Reshaping a minibinder against a PemK-like protein

The starting design was a 74-residue minibinder that sat against a PemK-like protein from Natronococcus, meeting it mainly with a loop, a helix and its third strand. All structures and changes in binding described here were computed, and none was measured.

Target sequence: MNEPFPRGAVVVSGDLVGSRSKRPFVLISTEAHPFYGEEYTAIPLTTTSRSAAFELTETRFREGGLPRRSYALPWNIATLKHEGVSTHAGTLTQEATETLVEQAIGYLREDPP

Starting binder: MKYIYKATAYDLRQGDKLLEEGLIEKDGEVNIEDEDDWDYLEKEREKILAANGITINSPSHYFVVFKFEREEAQ

The predicted pose of the binder on its target:
């Protein structure tokens, strides 16, 4: 049994589908996740600055960081296995994590009529 | 071309106490979406951990954060 990564952790991992590619992700799920500590809902990172991408400035990390300026893609949601994580590279501030999650929710929640 | 990265390890159990840091030399700029680049950086991280008496097969690796940052912009 392993200690769960904290919400907002920036981790290097493959995805649930068993992809051999590894890349960084931000963990956004909470303890309410039915498989908390074994699986995580996550958002991938890229170095490509795109419209609407969430920039990970240095002030948005409370610890650690990545070797290149990176952007989270809030419309892109993945599932990760705990056992697939190879590196805990940093952790976002709670404020940055909440802002990112609100952007992701905006792509999923339909506006009221 | 050679790029220099600083890898810094923090112990989250001790209020993010600095454990160790080291410089990593890499041929070519890191592509964060490239598995081979991450495998290389992680191998170099293991050398830094070993110099500090930390092993990856320990539960403590989940309490150790490695910051990777580029020291040269060329």

The binder's loop from Glu29 to Glu33 lay across target Arg23, Thr46, Pro67 and Arg68. Its helix faced target Val12, Lys22, Ser86 and Thr87, while its third strand ran beside target Gly65 and His88. A script chose the mutations, and each mutant was compared with the best design so far, the parent sequence.

The first mutant combined E33D and R45E. Binder Glu33 had formed a salt bridge with target Arg23 and a hydrogen bond with Thr46, while Arg45, on the helix, hydrogen-bonded to target Ser86 and Thr87. The predicted interaction suffered badly, and no reliable binding geometry emerged. A shorter aspartate may have fallen short of its partners, though the charge reversal at 45 could also have been responsible.

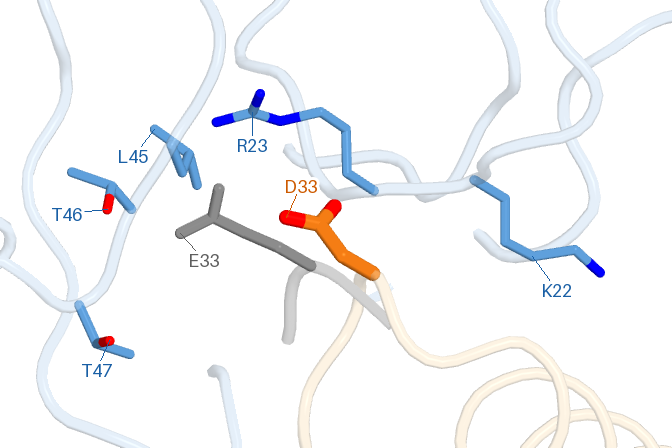
E33D overlaid on the parent's pose, with the old side chain gray, the new one orange, and target residues including Arg23 and Thr46 blue. Only one of the repeated predictions is pictured each time, with dashes for its possible hydrogen bonds; the text counts only contacts that most of the models share.

D16G, E29M and E33N removed three binder acids: Asp16 near the like-charged target Glu63, Glu29 paired with target Arg68, and Glu33 paired with target Arg23. Predicted affinity fell. In a shifted pose, Met29 and Asn33 still leaned on the arginines, while Gly16 made no lasting contact. Losing both salt bridges plausibly outweighed any relief from repulsion.

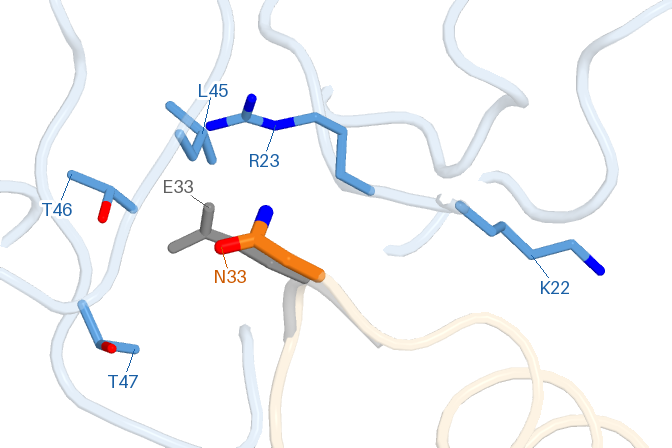
E33N beside target Arg23, Thr46 and Thr47.

L12K and E69Q changed peripheral binder residues. Leu12, in a loop, had grazed target Glu63 and His88, and Glu69, on the third strand, had brushed target Leu66 and Pro67. The pair was predicted to be roughly binding-neutral and was not kept. Lys12 gained a salt bridge to target Glu63, but the binder moved and lost hydrogen bonds to target Thr87 and His88, perhaps cancelling the gain.

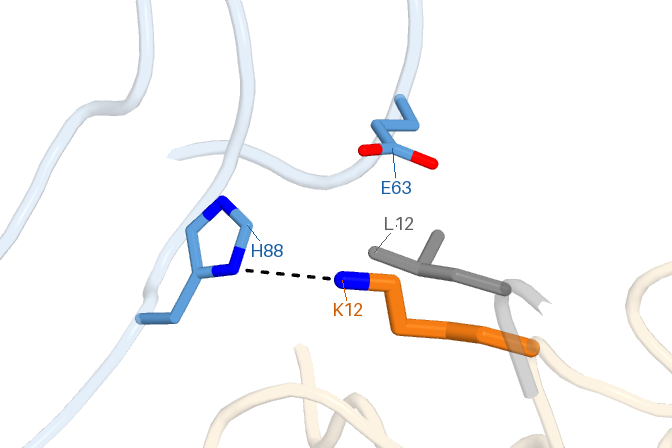
L12K with target Glu63 and His88.

Next came D16N, K67L and F68Y. Binder Asp16 had sat near target Glu63, Lys67 had rested on target Gly64 and Gly65, and Phe68 had touched target Pro67 and bonded to the Gly65 backbone. The result was a tighter predicted binder, which became the parent sequence. Asn16 only skimmed target Glu63, Leu67 met target Gly64, and Tyr68 lay along target Gly65 to Pro67, although the strand lost backbone hydrogen bonds. Less repulsion and broader packing were both plausible contributors.

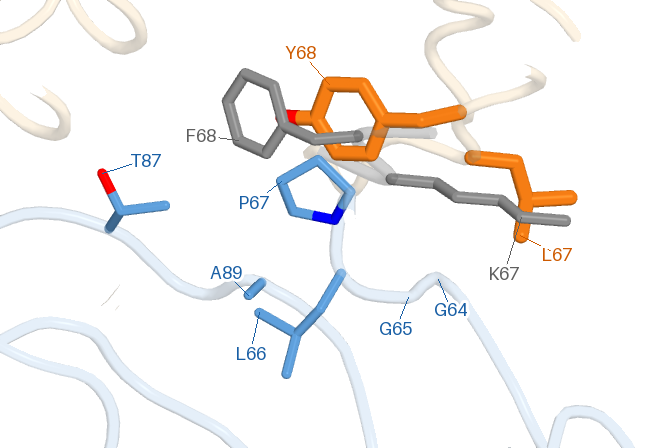
F68Y and K67L along target Gly64 to Pro67.

Y5W and I32F enlarged two binder side chains. Tyr5, on the first strand, had leaned on target Pro67, and Ile32 had nestled among target Pro24, Leu45, Thr46 and Thr47. With both mutations present, the binder's modelled hold loosened sharply, leaving no dependable pose. These sites may have lacked room for larger rings, though either mutation could have been at fault.

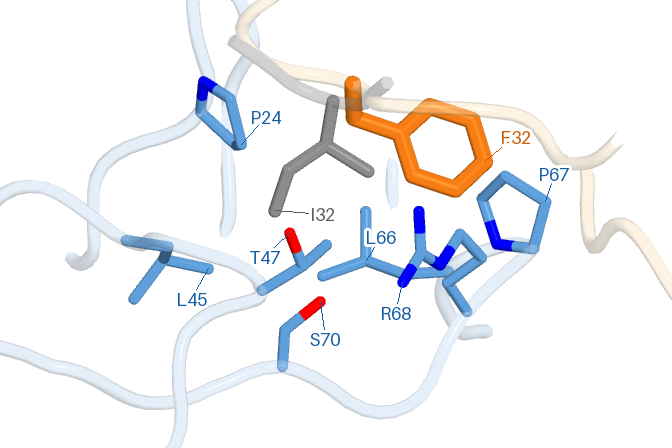
I32F overlaid on the parent's pose among target Pro24, Leu45, Thr47 and Pro67.

The binder was then changed by R45Q and V64P. In this parent, Arg45 only brushed target Thr87 and His88, and Val64, on the third strand, grazed target His88. Predicted binding improved, and both mutations were carried forward. The binder repositioned, with Pro64 against target Gly64 and binder Ser58 and Pro59 reaching target Glu3. Gln45 hardly touched the target. Proline restricts the backbone and may have encouraged the new placement, but its effect was not isolated.

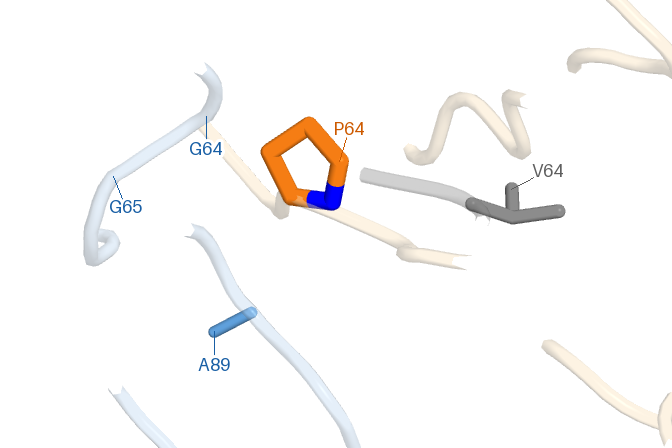
V64P near target Gly64, Gly65 and Ala89, with the old binder overlaid on the new pose.

F63H, L67K and E71I all fell on the binder's third strand. Phe63 had shared a backbone hydrogen bond with target His88, Leu67 had skimmed target Pro67, and Glu71 had no regular partner. The computed interaction suffered. His63 hydrogen-bonded to target His88 and Lys67 to the target Gly64 backbone, while Ile71 stayed out of contact. The pose moved, and the loss of contacts with target Glu3, including binder Arg13's salt bridge, may have offset those gains.

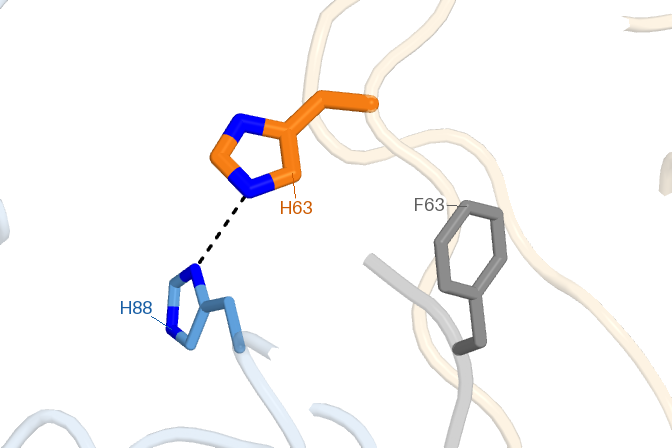
F63H beside target His88, with the old binder overlaid on the new pose.

R13E, E35R and E42L altered the binder's charges. Arg13 had paired with target Glu3, Glu35 had lain against target Ser21 and Lys22, and Glu42 had bridged to target Lys22 while hydrogen-bonding to Ser86 and Thr87. Predicted affinity fell steeply, and the binder could not be placed with confidence. Two reversals put like charges near each other, and leucine could not replace glutamate's polar bonds, so any of the three might have hurt.

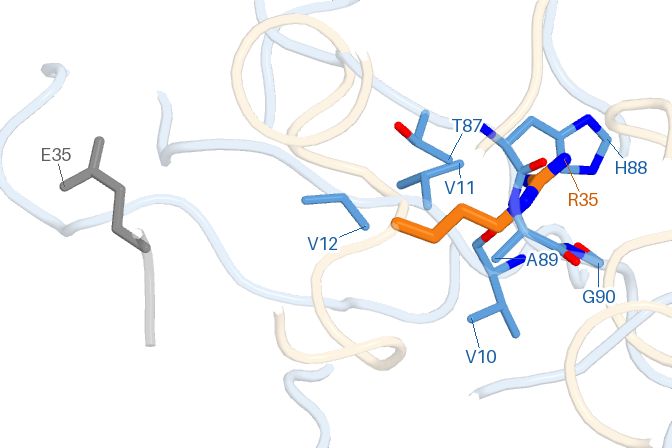
E35R overlaid on the parent's pose, with target Val12, Thr87 and His88.

Another mutant carried E29R, E33D and F66Y. Binder Glu29 and Glu33 had held target Arg68 and Arg23, respectively, and Phe66 had covered target Gly64 to Leu66. The combination greatly hindered predicted binding and gave no trustworthy pose. An arginine facing target Arg68 was a likely liability, and the shorter acid at 33 was again a suspect.

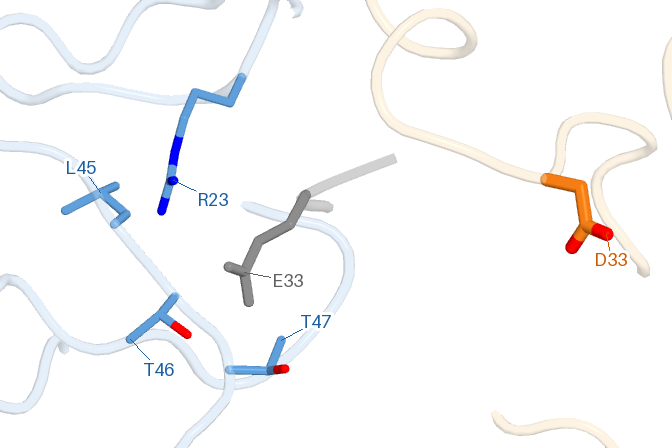
E33D overlaid on the parent's pose near target Arg23, Thr46 and Thr47.

S60K, Y62K and F66Q followed. Binder Ser60, in a loop, had grazed target Glu3. On the third strand, Tyr62 had rested against target Glu63, Gly64 and His88, and Phe66 against target Gly64 to Leu66. This was a far looser predicted binder than the parent sequence. Lys60 scarcely reached target Asn2, Lys62 moved to target Val85 and Ser86, and Gln66 bonded to the target Gly64 backbone. Flexible polar side chains probably made poor substitutes for the two aromatic rings.

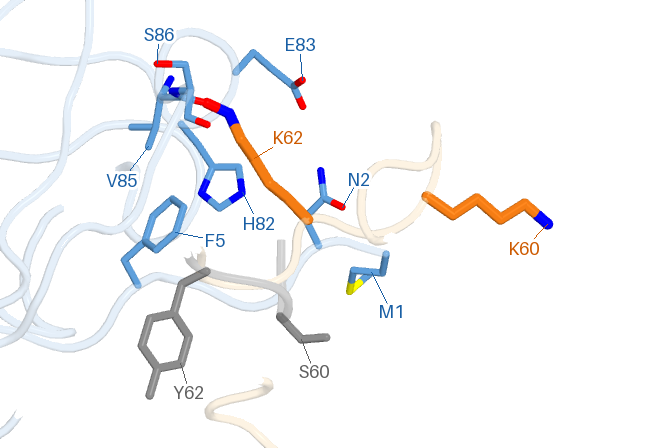
Y62K and S60K near target Asn2, Val85 and Ser86, with the old binder overlaid on the new pose.

A9L, T55V and P64Q came together. Binder Ala9, on the first strand, and Thr55, in a loop, had no consistent target contacts, while Pro64 touched target Gly64. With these mutations, the expected hold loosened greatly, and no convincing pose remained. The contacts did not explain why, though a disturbance to the binder's own fold was possible.

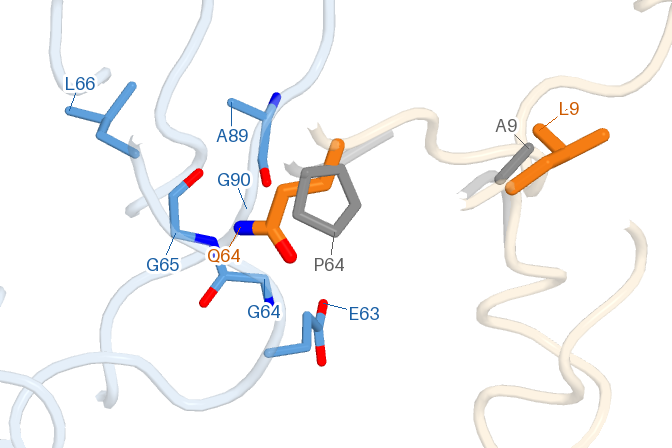
P64Q and A9L overlaid on the parent's pose near target Glu63 to Leu66.

The binder was next changed by F63H and L67K alone, replacing the residues that had bonded to the target His88 backbone and brushed target Pro67. A large impairment of predicted binding followed. His63 only grazed target His88, Lys67 only grazed target Gly64 and Gly65, and the shifted binder lost contacts with target Glu3 and Pro4. The pair apparently gave up existing contacts without settling firmly into new ones.

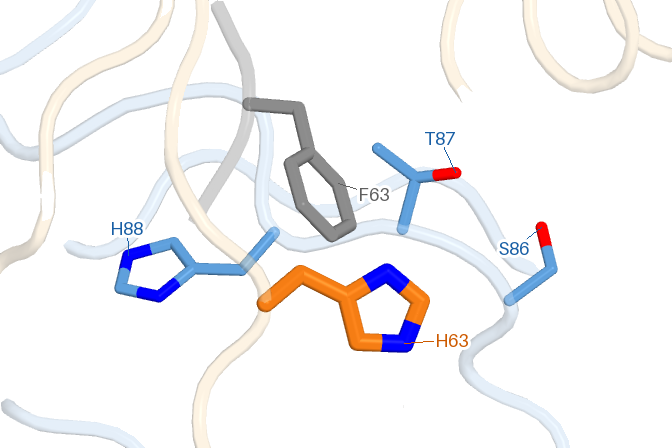
F63H near target Ser86, Thr87 and His88, with the old binder overlaid on the new pose.

A7F was then tried together with F63H and L67K. Binder Ala7, on the first strand, had no steady partner on the target. The predicted interaction benefited, and this mutant became the parent sequence. In a shifted pose, His63 sat against target Phe5 and hydrogen-bonded to His88, Lys67 met target Gly64, and binder Val65 reached target His88 and Gly90. Only A7F separated this mutant from the previous one, so it made the difference, yet Phe7 had no lasting target contact. It may have packed within the binder and repositioned the third strand.

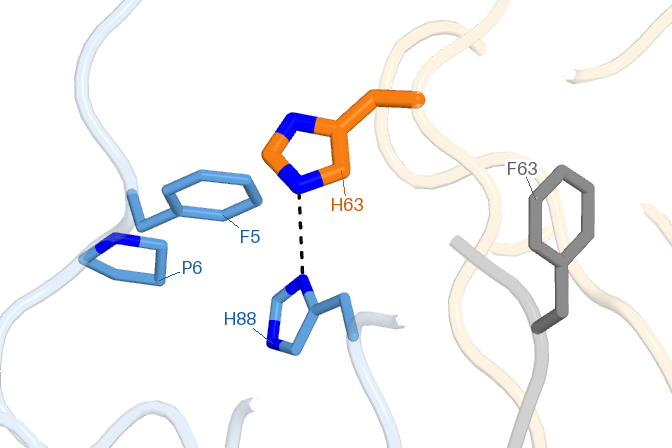
F63H among target Phe5, Pro6 and His88, with the old binder overlaid on the new pose.

L12F, E33L and D34Y put bulky, more hydrophobic side chains into the binder's loops. Leu12 had skimmed target Glu63 and His88, Asp34 had brushed target Lys22, and Glu33 still held target Arg23 and Thr46. Computed affinity dropped sharply, with no reliable placement. Leucine could make neither of Glu33's polar bonds, a likely cause that could not be separated from the other mutations.

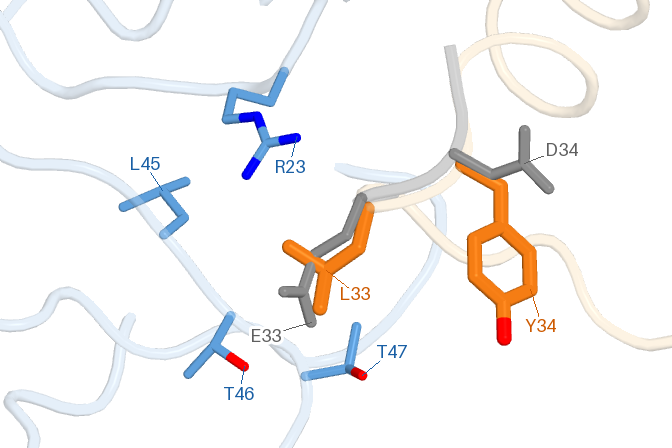
E33L and D34Y with target Arg23, Thr46 and Thr47.

Y5K and R13P replaced the binder's ring against target Pro67 and its salt bridge to target Glu3. Together they severely hindered predicted binding and left the pose uncertain. Either lost contact could have mattered, and proline may also have distorted the loop.

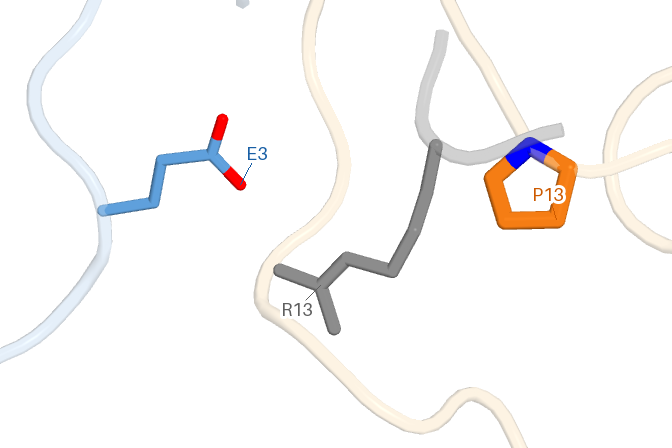
R13P overlaid on the parent's pose beside target Glu3.

E29Q, W38L and E42T altered the binder's loop and helix. Glu29 had paired with target Arg68, Trp38 had spanned target Val12, Leu66 and Pro67, and Glu42 had engaged target Lys22, Ser86 and Thr87. The mutant was predicted to bind far more loosely than the parent sequence, without a well-defined pose. Leucine probably covered less of the hydrophobic patch, and neither glutamine nor threonine could supply a salt bridge.

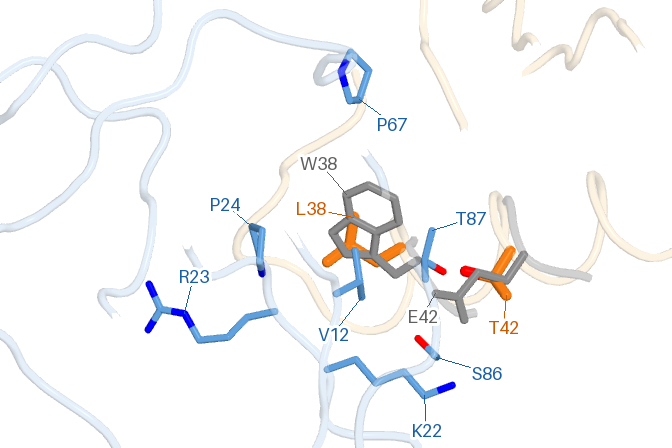
W38L and E42T with target Val12, Lys22, Pro67 and Thr87.

V30M was paired with P64Q. Binder Val30 had rested on target Pro67 and bonded through its backbone to Arg68, while Pro64 now only brushed target His88. With both present, the predicted hold tightened, and the mutations were kept. Met30 preserved valine's contacts, Gln64 lay against target Thr87 and paired backbones with His88, and binder Pro59 met target Phe5, Val85 and Ser86. Restoring the backbone NH that proline lacks may have aided strand pairing. P64Q had also appeared in a much poorer mutant, however, so context or V30M may have been decisive.

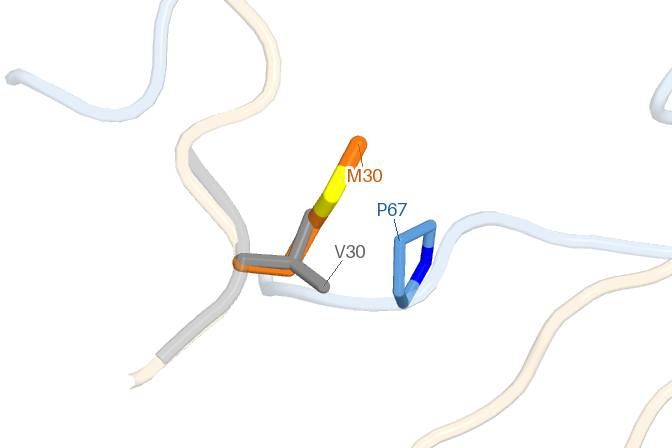
V30M beside target Pro67.

That mutant was the best design overall, with a confidently modelled interface and far better predicted binding than the start. It carried A7F, D16N, V30M, R45Q, F63H, V64Q and F68Y, with position 67 back at lysine.

Final binder: MKYIYKFTAYDLRQGNKLLEEGLIEKDGEMNIEDEDDWDYLEKEQEKILAANGITINSPSHYHQVFKYEREEAQ

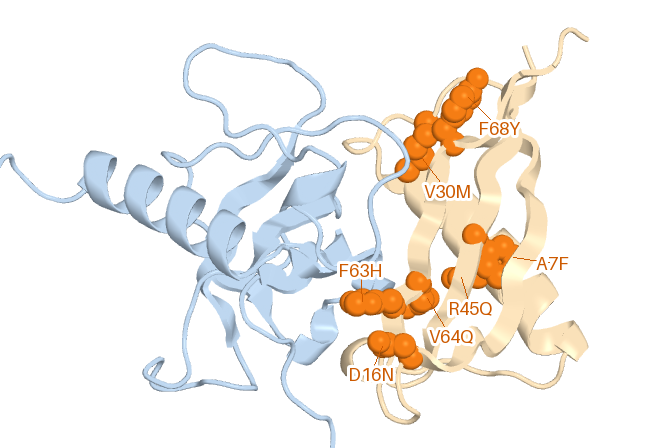
The final complex, with the target pale blue, the binder pale orange, and side chains that differ from the start as orange spheres.

The predictions favored a binder that met this target's basic residues with acids: Glu29 for target Arg68, Glu33 for target Arg23, and Asp39 and Glu42 for target Lys22. Hydrophobic packing came from binder Tyr5, Met30 and Trp38 around target Pro67, with the aliphatic Ile32 against target Pro24 and Leu45. Opposite the target's acids, the favored design placed Arg13 by Glu3 and a neutral Asn16 by Glu63.

The binder's third strand was more adaptable. There the predictions favored backbone pairing with target His88 and a hydrogen-bonding histidine at binder position 63, the latter only alongside Phe7. They disfavored mutants that shortened, neutralized or reversed the salt-bridging glutamates, enlarged Tyr5 and Ile32 together, or stripped the rings from positions 5, 38, 62 and 66. Because mutations came in groups, most of these preferences remained inferences about the individual residues.